# Mutating a minibinder against an SRPBCC domain-containing protein

The target is an SRPBCC domain-containing protein from Galactobacter caseinivorans.

Target sequence: MVSVELQIPGDAASAAEGFFDYLHLWWPVNLYSVSGSGAQLWWDQAGLLEDTERDERVQLGASLLWSPPQGAAVKMGVPGAEGDEWEVRIEDRGVAAHVTFTAPLPRHQPGQEAQPVPTDLWEQVMGFYARFMGAGKD

Starting binder: MSEEELEEINEEFKELMKEFIELAEEFKKAKDDEEKKEDFKDLKSHIQELKQYFMEFPDDLSDENKKKIKIIAKIFRKLR

The two are predicted to dock like this:
Amino acid sequence: MVSVELQIPGDAASAAEGFFDYLHLWWPVNLYSVSGSGAQLWWDQAGLLEDTERDERVQLGASLLWSPPQGAAVKMGVPGAEGDEWEVRIEDRGVAAHVTFTAPLPRHQPGQEAQPVPTDLWEQVMGFYARFMGAGKD
Amino acid sequence: MSEEELEEINEEFKELMKEFIELAEEFKKAKDDEEKKEDFKDLKSHIQELKQYFMEFPDDLSDENKKKIKIIAKIFRKLR
């Protein structure tokens, strides 16, 4: 189980907008996705979804909770992560929002049993979110 | 990265966003299903190019470009 905690400038509403409404821009599909560089990932009330390069919609995880701006959770259904629960929680902290992504490390890349994921996968993924939001190291 | 390289990256990103807007207008004007399907593929390709710039240069995009990409993303979400 991995937890990545970030401080994101702004309030919980803006952090949630950045996380969910723009996920297709900041999520590094080359690090984790079913179809790789041509994919777009979306996380909305239907769950975690991938639009493939061939315009096929694949559900990666079914929605367990959809409660922006406070957070969301999905139950994963892809090989390597099946049955795992991923959660994002967002809390107001005044001038910043505290964003916590909690998920097990997937056993391997989706649909590719021979391809393990990096041990710092979630740190890397959430690093793109943080940079998209203008947070991070100065 | 030199000041010149940084400026070039941001100008290229801005040009890609202008092209996306033009493609979005073409998509809205498309009259038959085959034309809309082809135009949407062009829109998706442009979004992926913009994304590649962010993934490659996440710390180098101007505040103005970061504000504008949100508008682009919102347009794409509505057309998807």

All structures and binding effects here are computed rather than measured, and they may be mistaken.

## 1. R77K

The starting binder is the first baseline. Its R77, in helix 3, forms a salt bridge with target D21 and packs against target H24 and W42. Predicted binding after R77K is about the same, and the baseline stands.

Lysine keeps the salt bridge and the W42 contact but loses its packing against H24 and D21. A positive charge on a long side chain seems sufficient here.

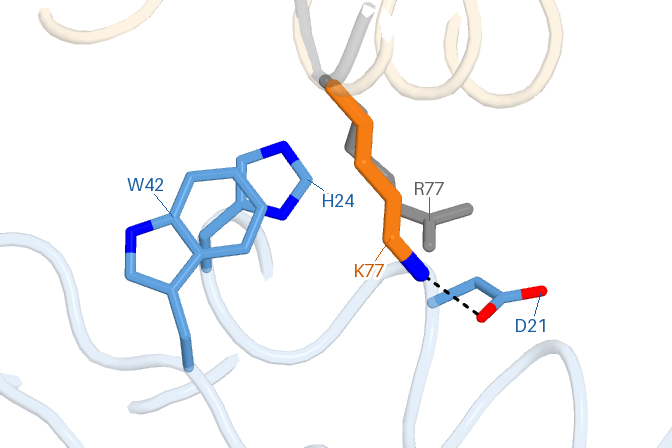
R77K near target D21, H24 and W42, with the old side chain gray, the new one orange and target residues blue. Each close-up shows one of several predicted models, with close polar atoms joined by dashes; the text follows the consensus of the predictions, so the two can differ.

## 2. K44S and I69K

Binder K44, in helix 2, lies against target Q40, hydrogen-bonds to the T52 backbone and pairs with D55. Binder I69, in helix 3, touches target L25. There is reason to expect that K44S with I69K makes binding much weaker, so neither is kept.

The mutant yields no reliable model of the complex. Serine is probably too short to replace lysine's contacts, and the other mutation puts a charge beside a leucine. Either could be responsible.

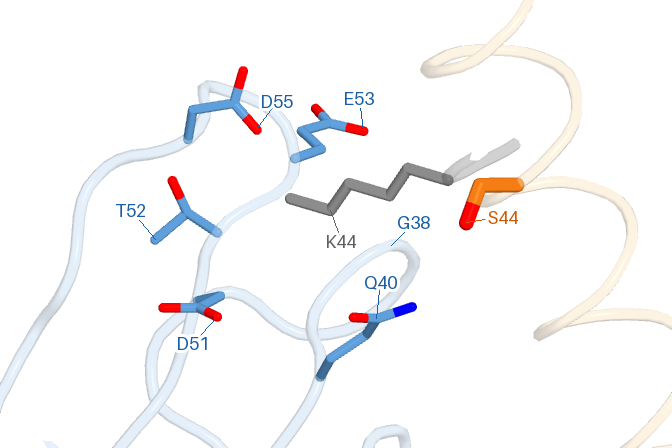
K44S with target Q40, T52 and D55.

## 3. F54L and A73R

Binder F54, in helix 2, packs against target W26, R131 and F132, while binder A73, in helix 3, meets target Y22 and L25. F54L with A73R presumably leaves the binder far inferior to the baseline.

Its placement on the target is too uncertain to interpret. Leucine may fill the aromatic patch poorly, or arginine may be unwelcome on a largely nonpolar surface.

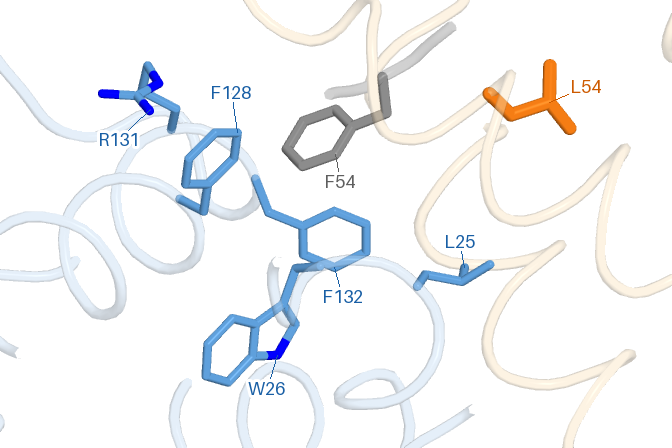
F54L, with the mutant laid onto the earlier design's pose, near target W26, R131 and F132.

## 4. K51R and P58F

Both positions are in binder helix 2. K51 hydrogen-bonds to the backbone of target H24 and W27 and rests on L25; P58 touches target R131. The K51R/P58F mutant is predicted to bind better and becomes the baseline.

Binder R51 keeps target L25 and the W27 bond, gives up the H24 bond and reaches V29. Binder F58 covers target F132 as well as R131. Nearby, binder F54 trades target W26 and R131 for L25, and binder M55 picks up target W26. The added nonpolar contact may explain the gain, as may removing a proline from a helix, but the credit belongs to the pair.

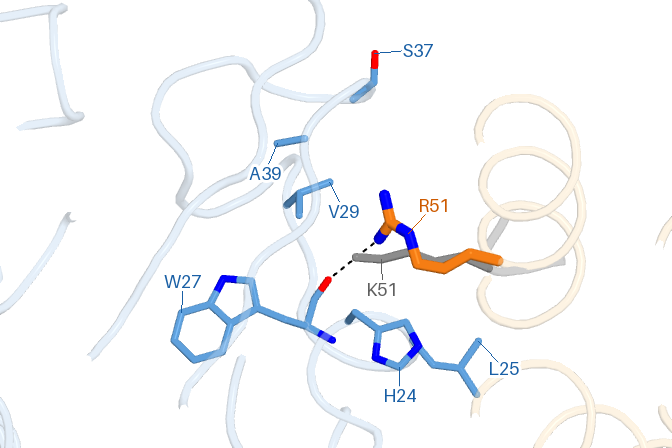
K51R with target H24, L25, W27 and V29.

## 5. F58Y and F76L

Binder F58 sits against target R131 and F132, and binder F76, in helix 3, against target Q40 and W42. Binding after F58Y and F76L is computed to be far weaker, and both are discarded.

No dependable bound arrangement emerges. Tyrosine adds a hydroxyl that may lack a partner, while leucine removes a flat ring from beside the target's tryptophan. The two effects cannot be separated.

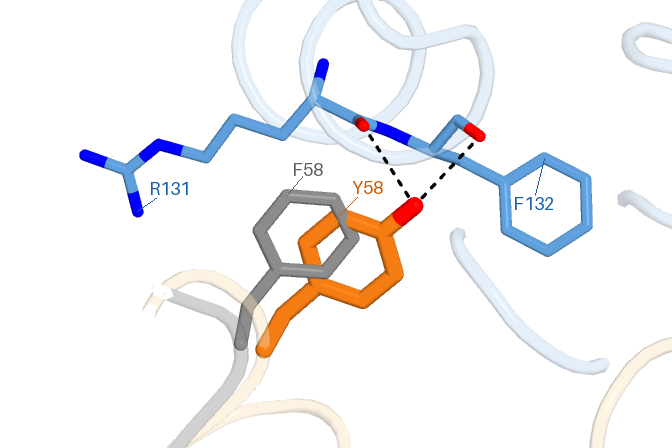
F58Y with target R131 and F132.

## 6. A73V

Binder A73 touches target Y22 and L25, and its backbone now hydrogen-bonds to target H24. A73V is expected to weaken binding greatly, so alanine stays.

Valine packs against target Y22, H24 and L25, but the backbone bond disappears. Binder R51 and R77 each gain a bond to the target backbone, so the contacts hardly explain so large a loss. One possibility is that valine's branch at the beta carbon fits poorly in this closely packed helix.

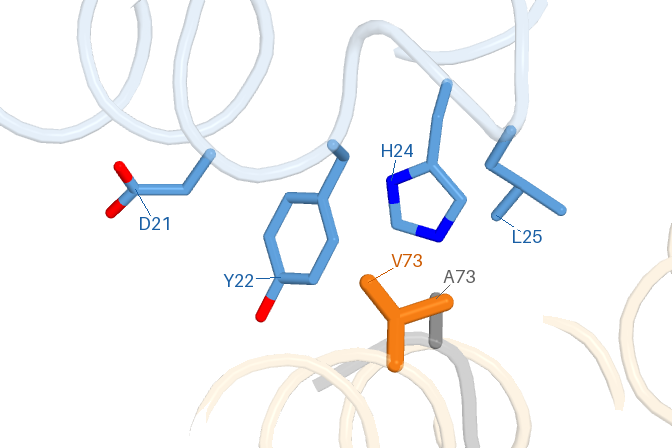
A73V with target Y22, H24 and L25.

## 7. A73T

Threonine now replaces the same binder alanine, which rests on target Y22 and L25 and bonds to H24. A73T presumably puts the binder far below the baseline and is not retained.

T73 touches target Y22 and H24 but loses L25 and the backbone bond. Binder R51 also lets go of target W27, and binder M55 of target W26. Threonine shares valine's beta branch, which suggests a problem of shape.

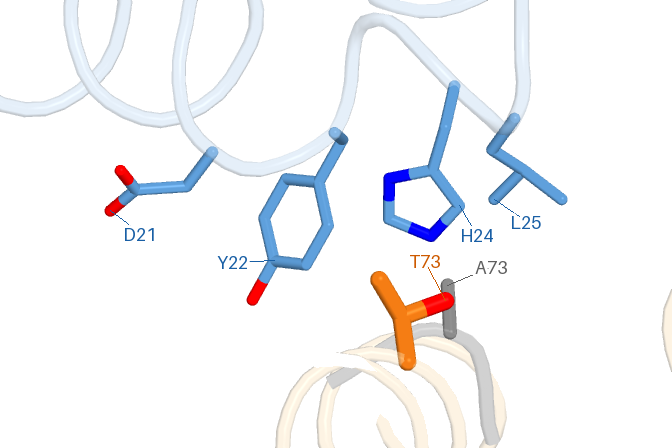
A73T with target Y22, H24 and L25.

## 8. K74Q and F76I

In binder helix 3, K74 forms a salt bridge with target E17 and leans on Y22, while F76 packs against target Q40 and W42. The K74Q/F76I mutant is dropped, with much poorer predicted binding.

Binder Q74 packs against and hydrogen-bonds to target Y22, but the salt bridge is gone. Binder I76 leaves target Q40 and W42 for H24, and several helix 2 contacts also lapse. Both mutants lacking F76 fare badly, hinting that the ring matters, though each carries a second mutation.

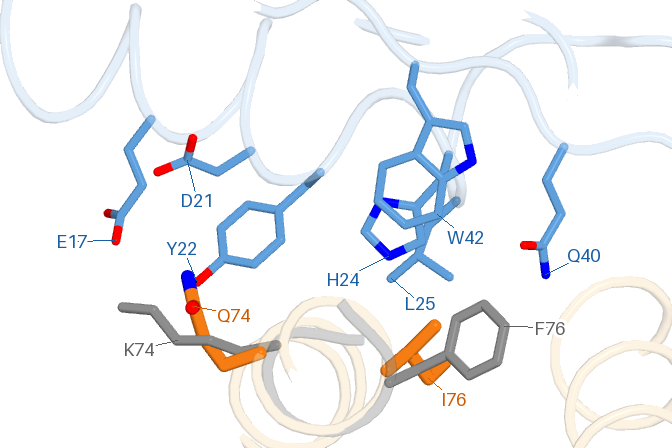
F76I and K74Q with target E17, Y22, H24, Q40 and W42.

## 9. Q48N

Binder Q48, in helix 2, hydrogen-bonds to the backbone of target G38 and A39 and touches Q40. Modelled binding after Q48N is stronger, making this the new baseline.

Asparagine keeps the G38 bond and forms one with target Q40. Binder R51 switches from the backbone of target W27 to that of S37 and A39. The shorter amide plausibly makes room for the arginine, letting both engage this loop, whose backbone needs polar partners.

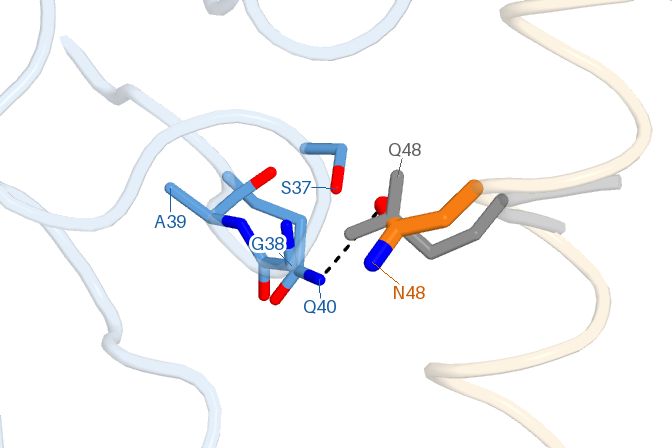
Q48N with target S37, G38, A39 and Q40.

## 10. K44R and A73F

Binder K44 bonds to the backbone of target T52 and pairs with D55. Binder A73 contacts target Y22, H24 and L25. There is reason to expect stronger binding from K44R with A73F, and both enter the baseline.

Binder R44 forms salt bridges with target D51 and D55 and hydrogen-bonds to Q40; its broad guanidinium group suits neighboring acids. Binder F73 packs against target H24 and L25 and keeps the backbone bond to H24, although it and binder K74 lose target Y22. Either mutation could drive the gain. Position 73 evidently accepts bulk, which fits the idea that branching hindered valine and threonine.

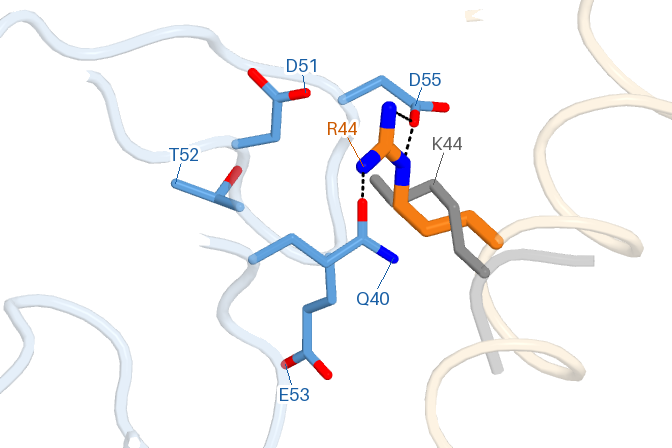
K44R with target Q40, D51, T52 and D55.

## 11. F54N

Binder F54 now packs against target L25 and F132. F54N presumably makes the binder far inferior to the baseline, so phenylalanine remains.

Asparagine reaches only L25. Binder M55 loses target W26, and binder F73 loses its bond to target H24. New hydrogen bonds from binder R44, N48 and R51 do not compensate. A small polar amide probably leaves this hydrophobic patch poorly covered.

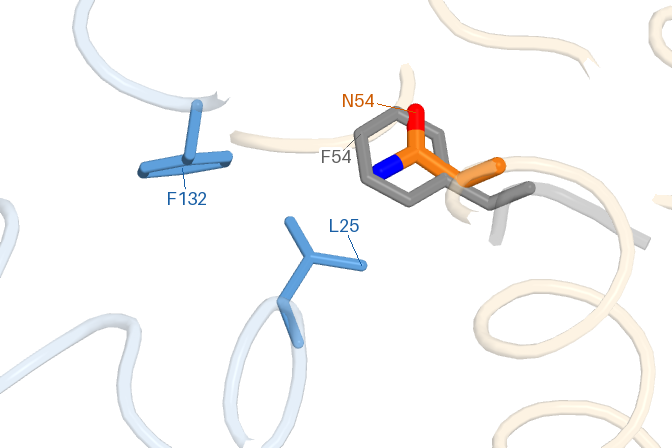
F54N with target L25 and F132.

## 12. F54L and R80Y

Binder F54 spans target L25 and F132. The binder's terminal R80 lies on target W42 and pairs with D51, close to the like charge of R57. The F54L/R80Y mutant is predicted to bind far worse and is set aside.

The complex cannot be modelled with confidence. Tyrosine would remove the repulsion but also the salt bridge. Every mutant replacing F54 does badly, which points toward the ring, without clearing R80Y.

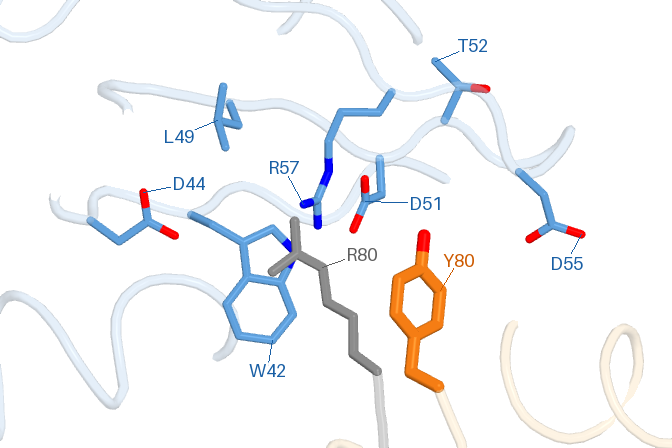
R80Y with target W42, D51 and R57.

## 13. R44Y and M55Y

Binder R44 engages target Q40, D51 and D55, while binder M55, in helix 2, packs against target W26, P28 and F128. Predicted binding after R44Y and M55Y is weaker, and the baseline is unchanged.

Binder Y44 hydrogen-bonds to target G38, Q40 and D51, and binder Y55 to the backbone of target L25, W26 and W27. However, the salt bridges at binder position 44 vanish, as does the bond from binder N48 to target G38. The new bonds may not repay the lost charge pairing, or Y55 may fit awkwardly.

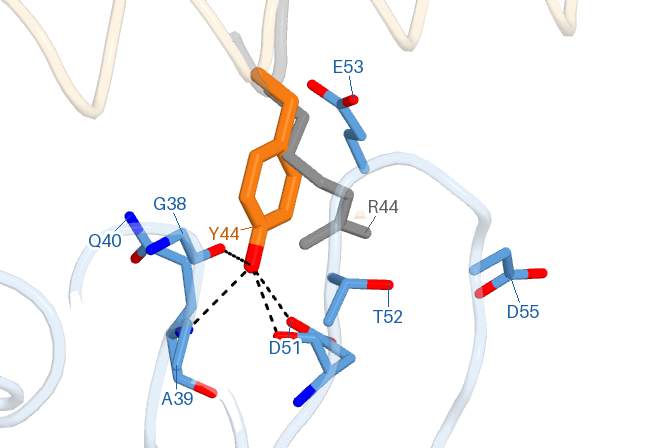
R44Y with target G38, Q40, D51 and D55.

## 14. K37R and M55I

Binder K37, in helix 2, has no lasting contact with the target. Binder M55 meets target W26, P28 and F128. K37R with M55I is expected to make binding neither stronger nor weaker, and neither is adopted.

Binder R37 only grazes target D55, which binder K41 now touches too. Binder I55 retains just target F128, suggesting that methionine's other contacts are dispensable.

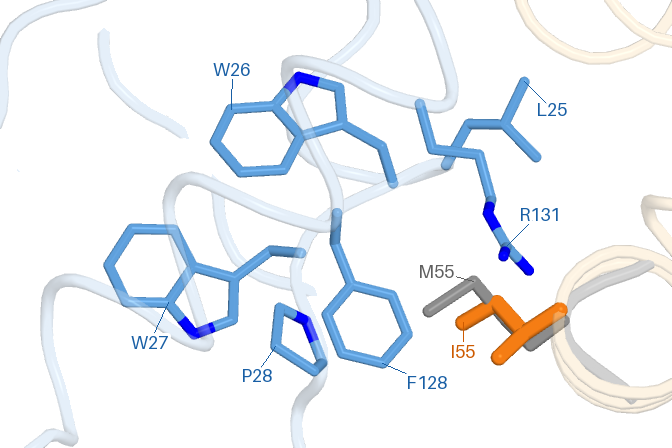
M55I with target W26, P28 and F128.

## 15. M55E and K66R

Binder M55 again starts against target W26, P28 and F128, while binder K66, in helix 3, makes no consistent contact. M55E with K66R presumably leaves binding on par with the baseline, which stays in place.

Binder E55 keeps only target F128, and binder R66 approaches the like-charged target K137. That an acid is tolerated suggests position 55 is partly exposed to solvent.

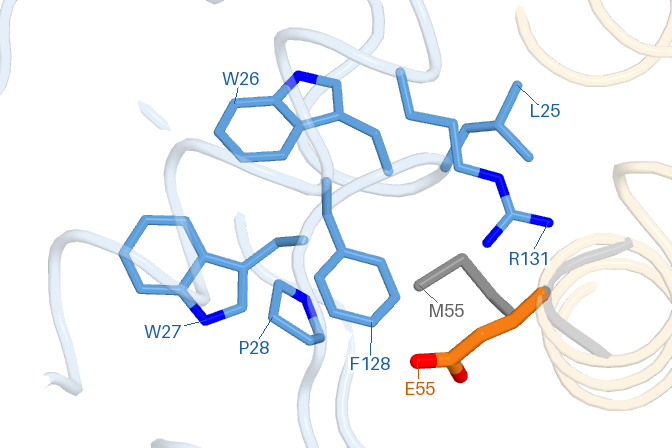
M55E with target W26, P28 and F128.

## 16. R51K and I69M

Binder R51 packs against target L25 and V29 and bonds to the backbone of S37 and A39. Binder I69 rests on target L25. The R51K/I69M mutant is rejected, its computed binding being far worse.

Lysine returns to the backbone of target H24 and W27, abandoning S37 and A39, and methionine scarcely reaches L25. Binder R44 also loses its salt bridge to target D51 and its bond to Q40. The polar network along helix 2 may depend on R51, though looser packing at position 69 could contribute.

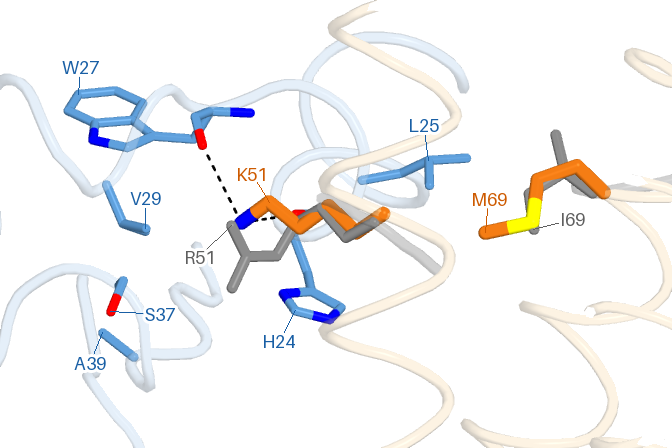
R51K and I69M with target H24, L25, W27, S37 and A39.

## 17. K37R

Binder K37, which makes no persistent target contact, is now mutated alone. Predicted binding after K37R is essentially the same, so lysine stays.

Arginine finds no stable partner either, and binder M55 slips off target W26. The position appears peripheral, implying that M55I was also roughly neutral in mutant 14.

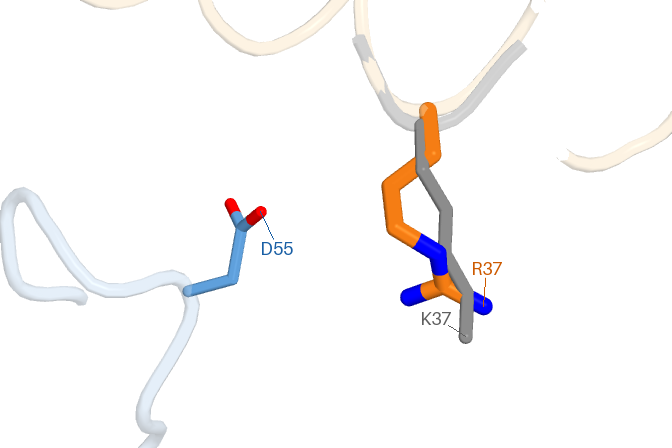
K37R with target D55.

## 18. The final design

The best design is mutant 10, carrying K44R, Q48N, K51R, P58F and A73F. It is predicted to bind far better than the starting binder, with a confidently modelled interface.

Final binder: MSEEELEEINEEFKELMKEFIELAEEFKKAKDDEEKKEDFKDLRSHINELRQYFMEFFDDLSDENKKKIKIIFKIFRKLR

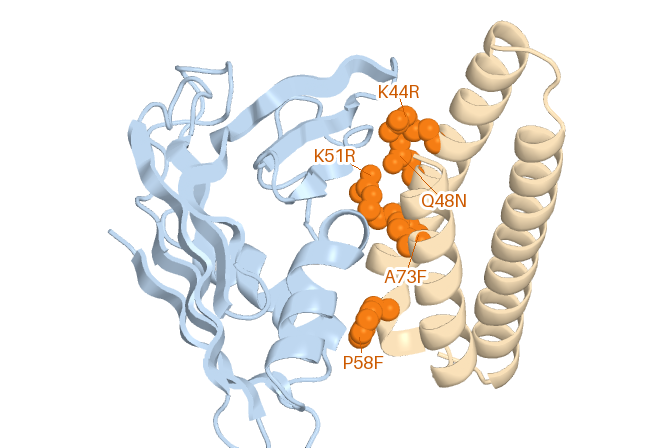
The final complex, with the target pale blue, the binder pale orange and side chains that differ from the start as orange spheres.

## 19. What this target wants

The predictions favor nonpolar cover for target L25 and F132. Binder F54 has the clearest support, with F58, I69 and F73 around it. Binder F76 seems to suit target Q40 and W42, although it was only changed alongside other residues.

They also favor a polar network along helix 2: arginine at binder position 44 for target D51 and D55, a short amide at 48 for target G38 and Q40, and arginine at 51 for the backbone of target S37 and A39. Of these, only N48 was tested alone. In helix 3 and the tail, binder K74, R77 and R80 pair with target E17, D21 and D51, respectively, and lysine serves about equally at 77.

Binder positions 37 and 66 appear permissive, and 55 accepts isoleucine or glutamate. The predictions argue against beta-branched residues at 73, against losing the ring at 54 and, less firmly, against losing the ring at 76 or the charge at 44. Extra hydrogen bonds alone are no sign of better predicted binding when packing or salt bridges are given up for them.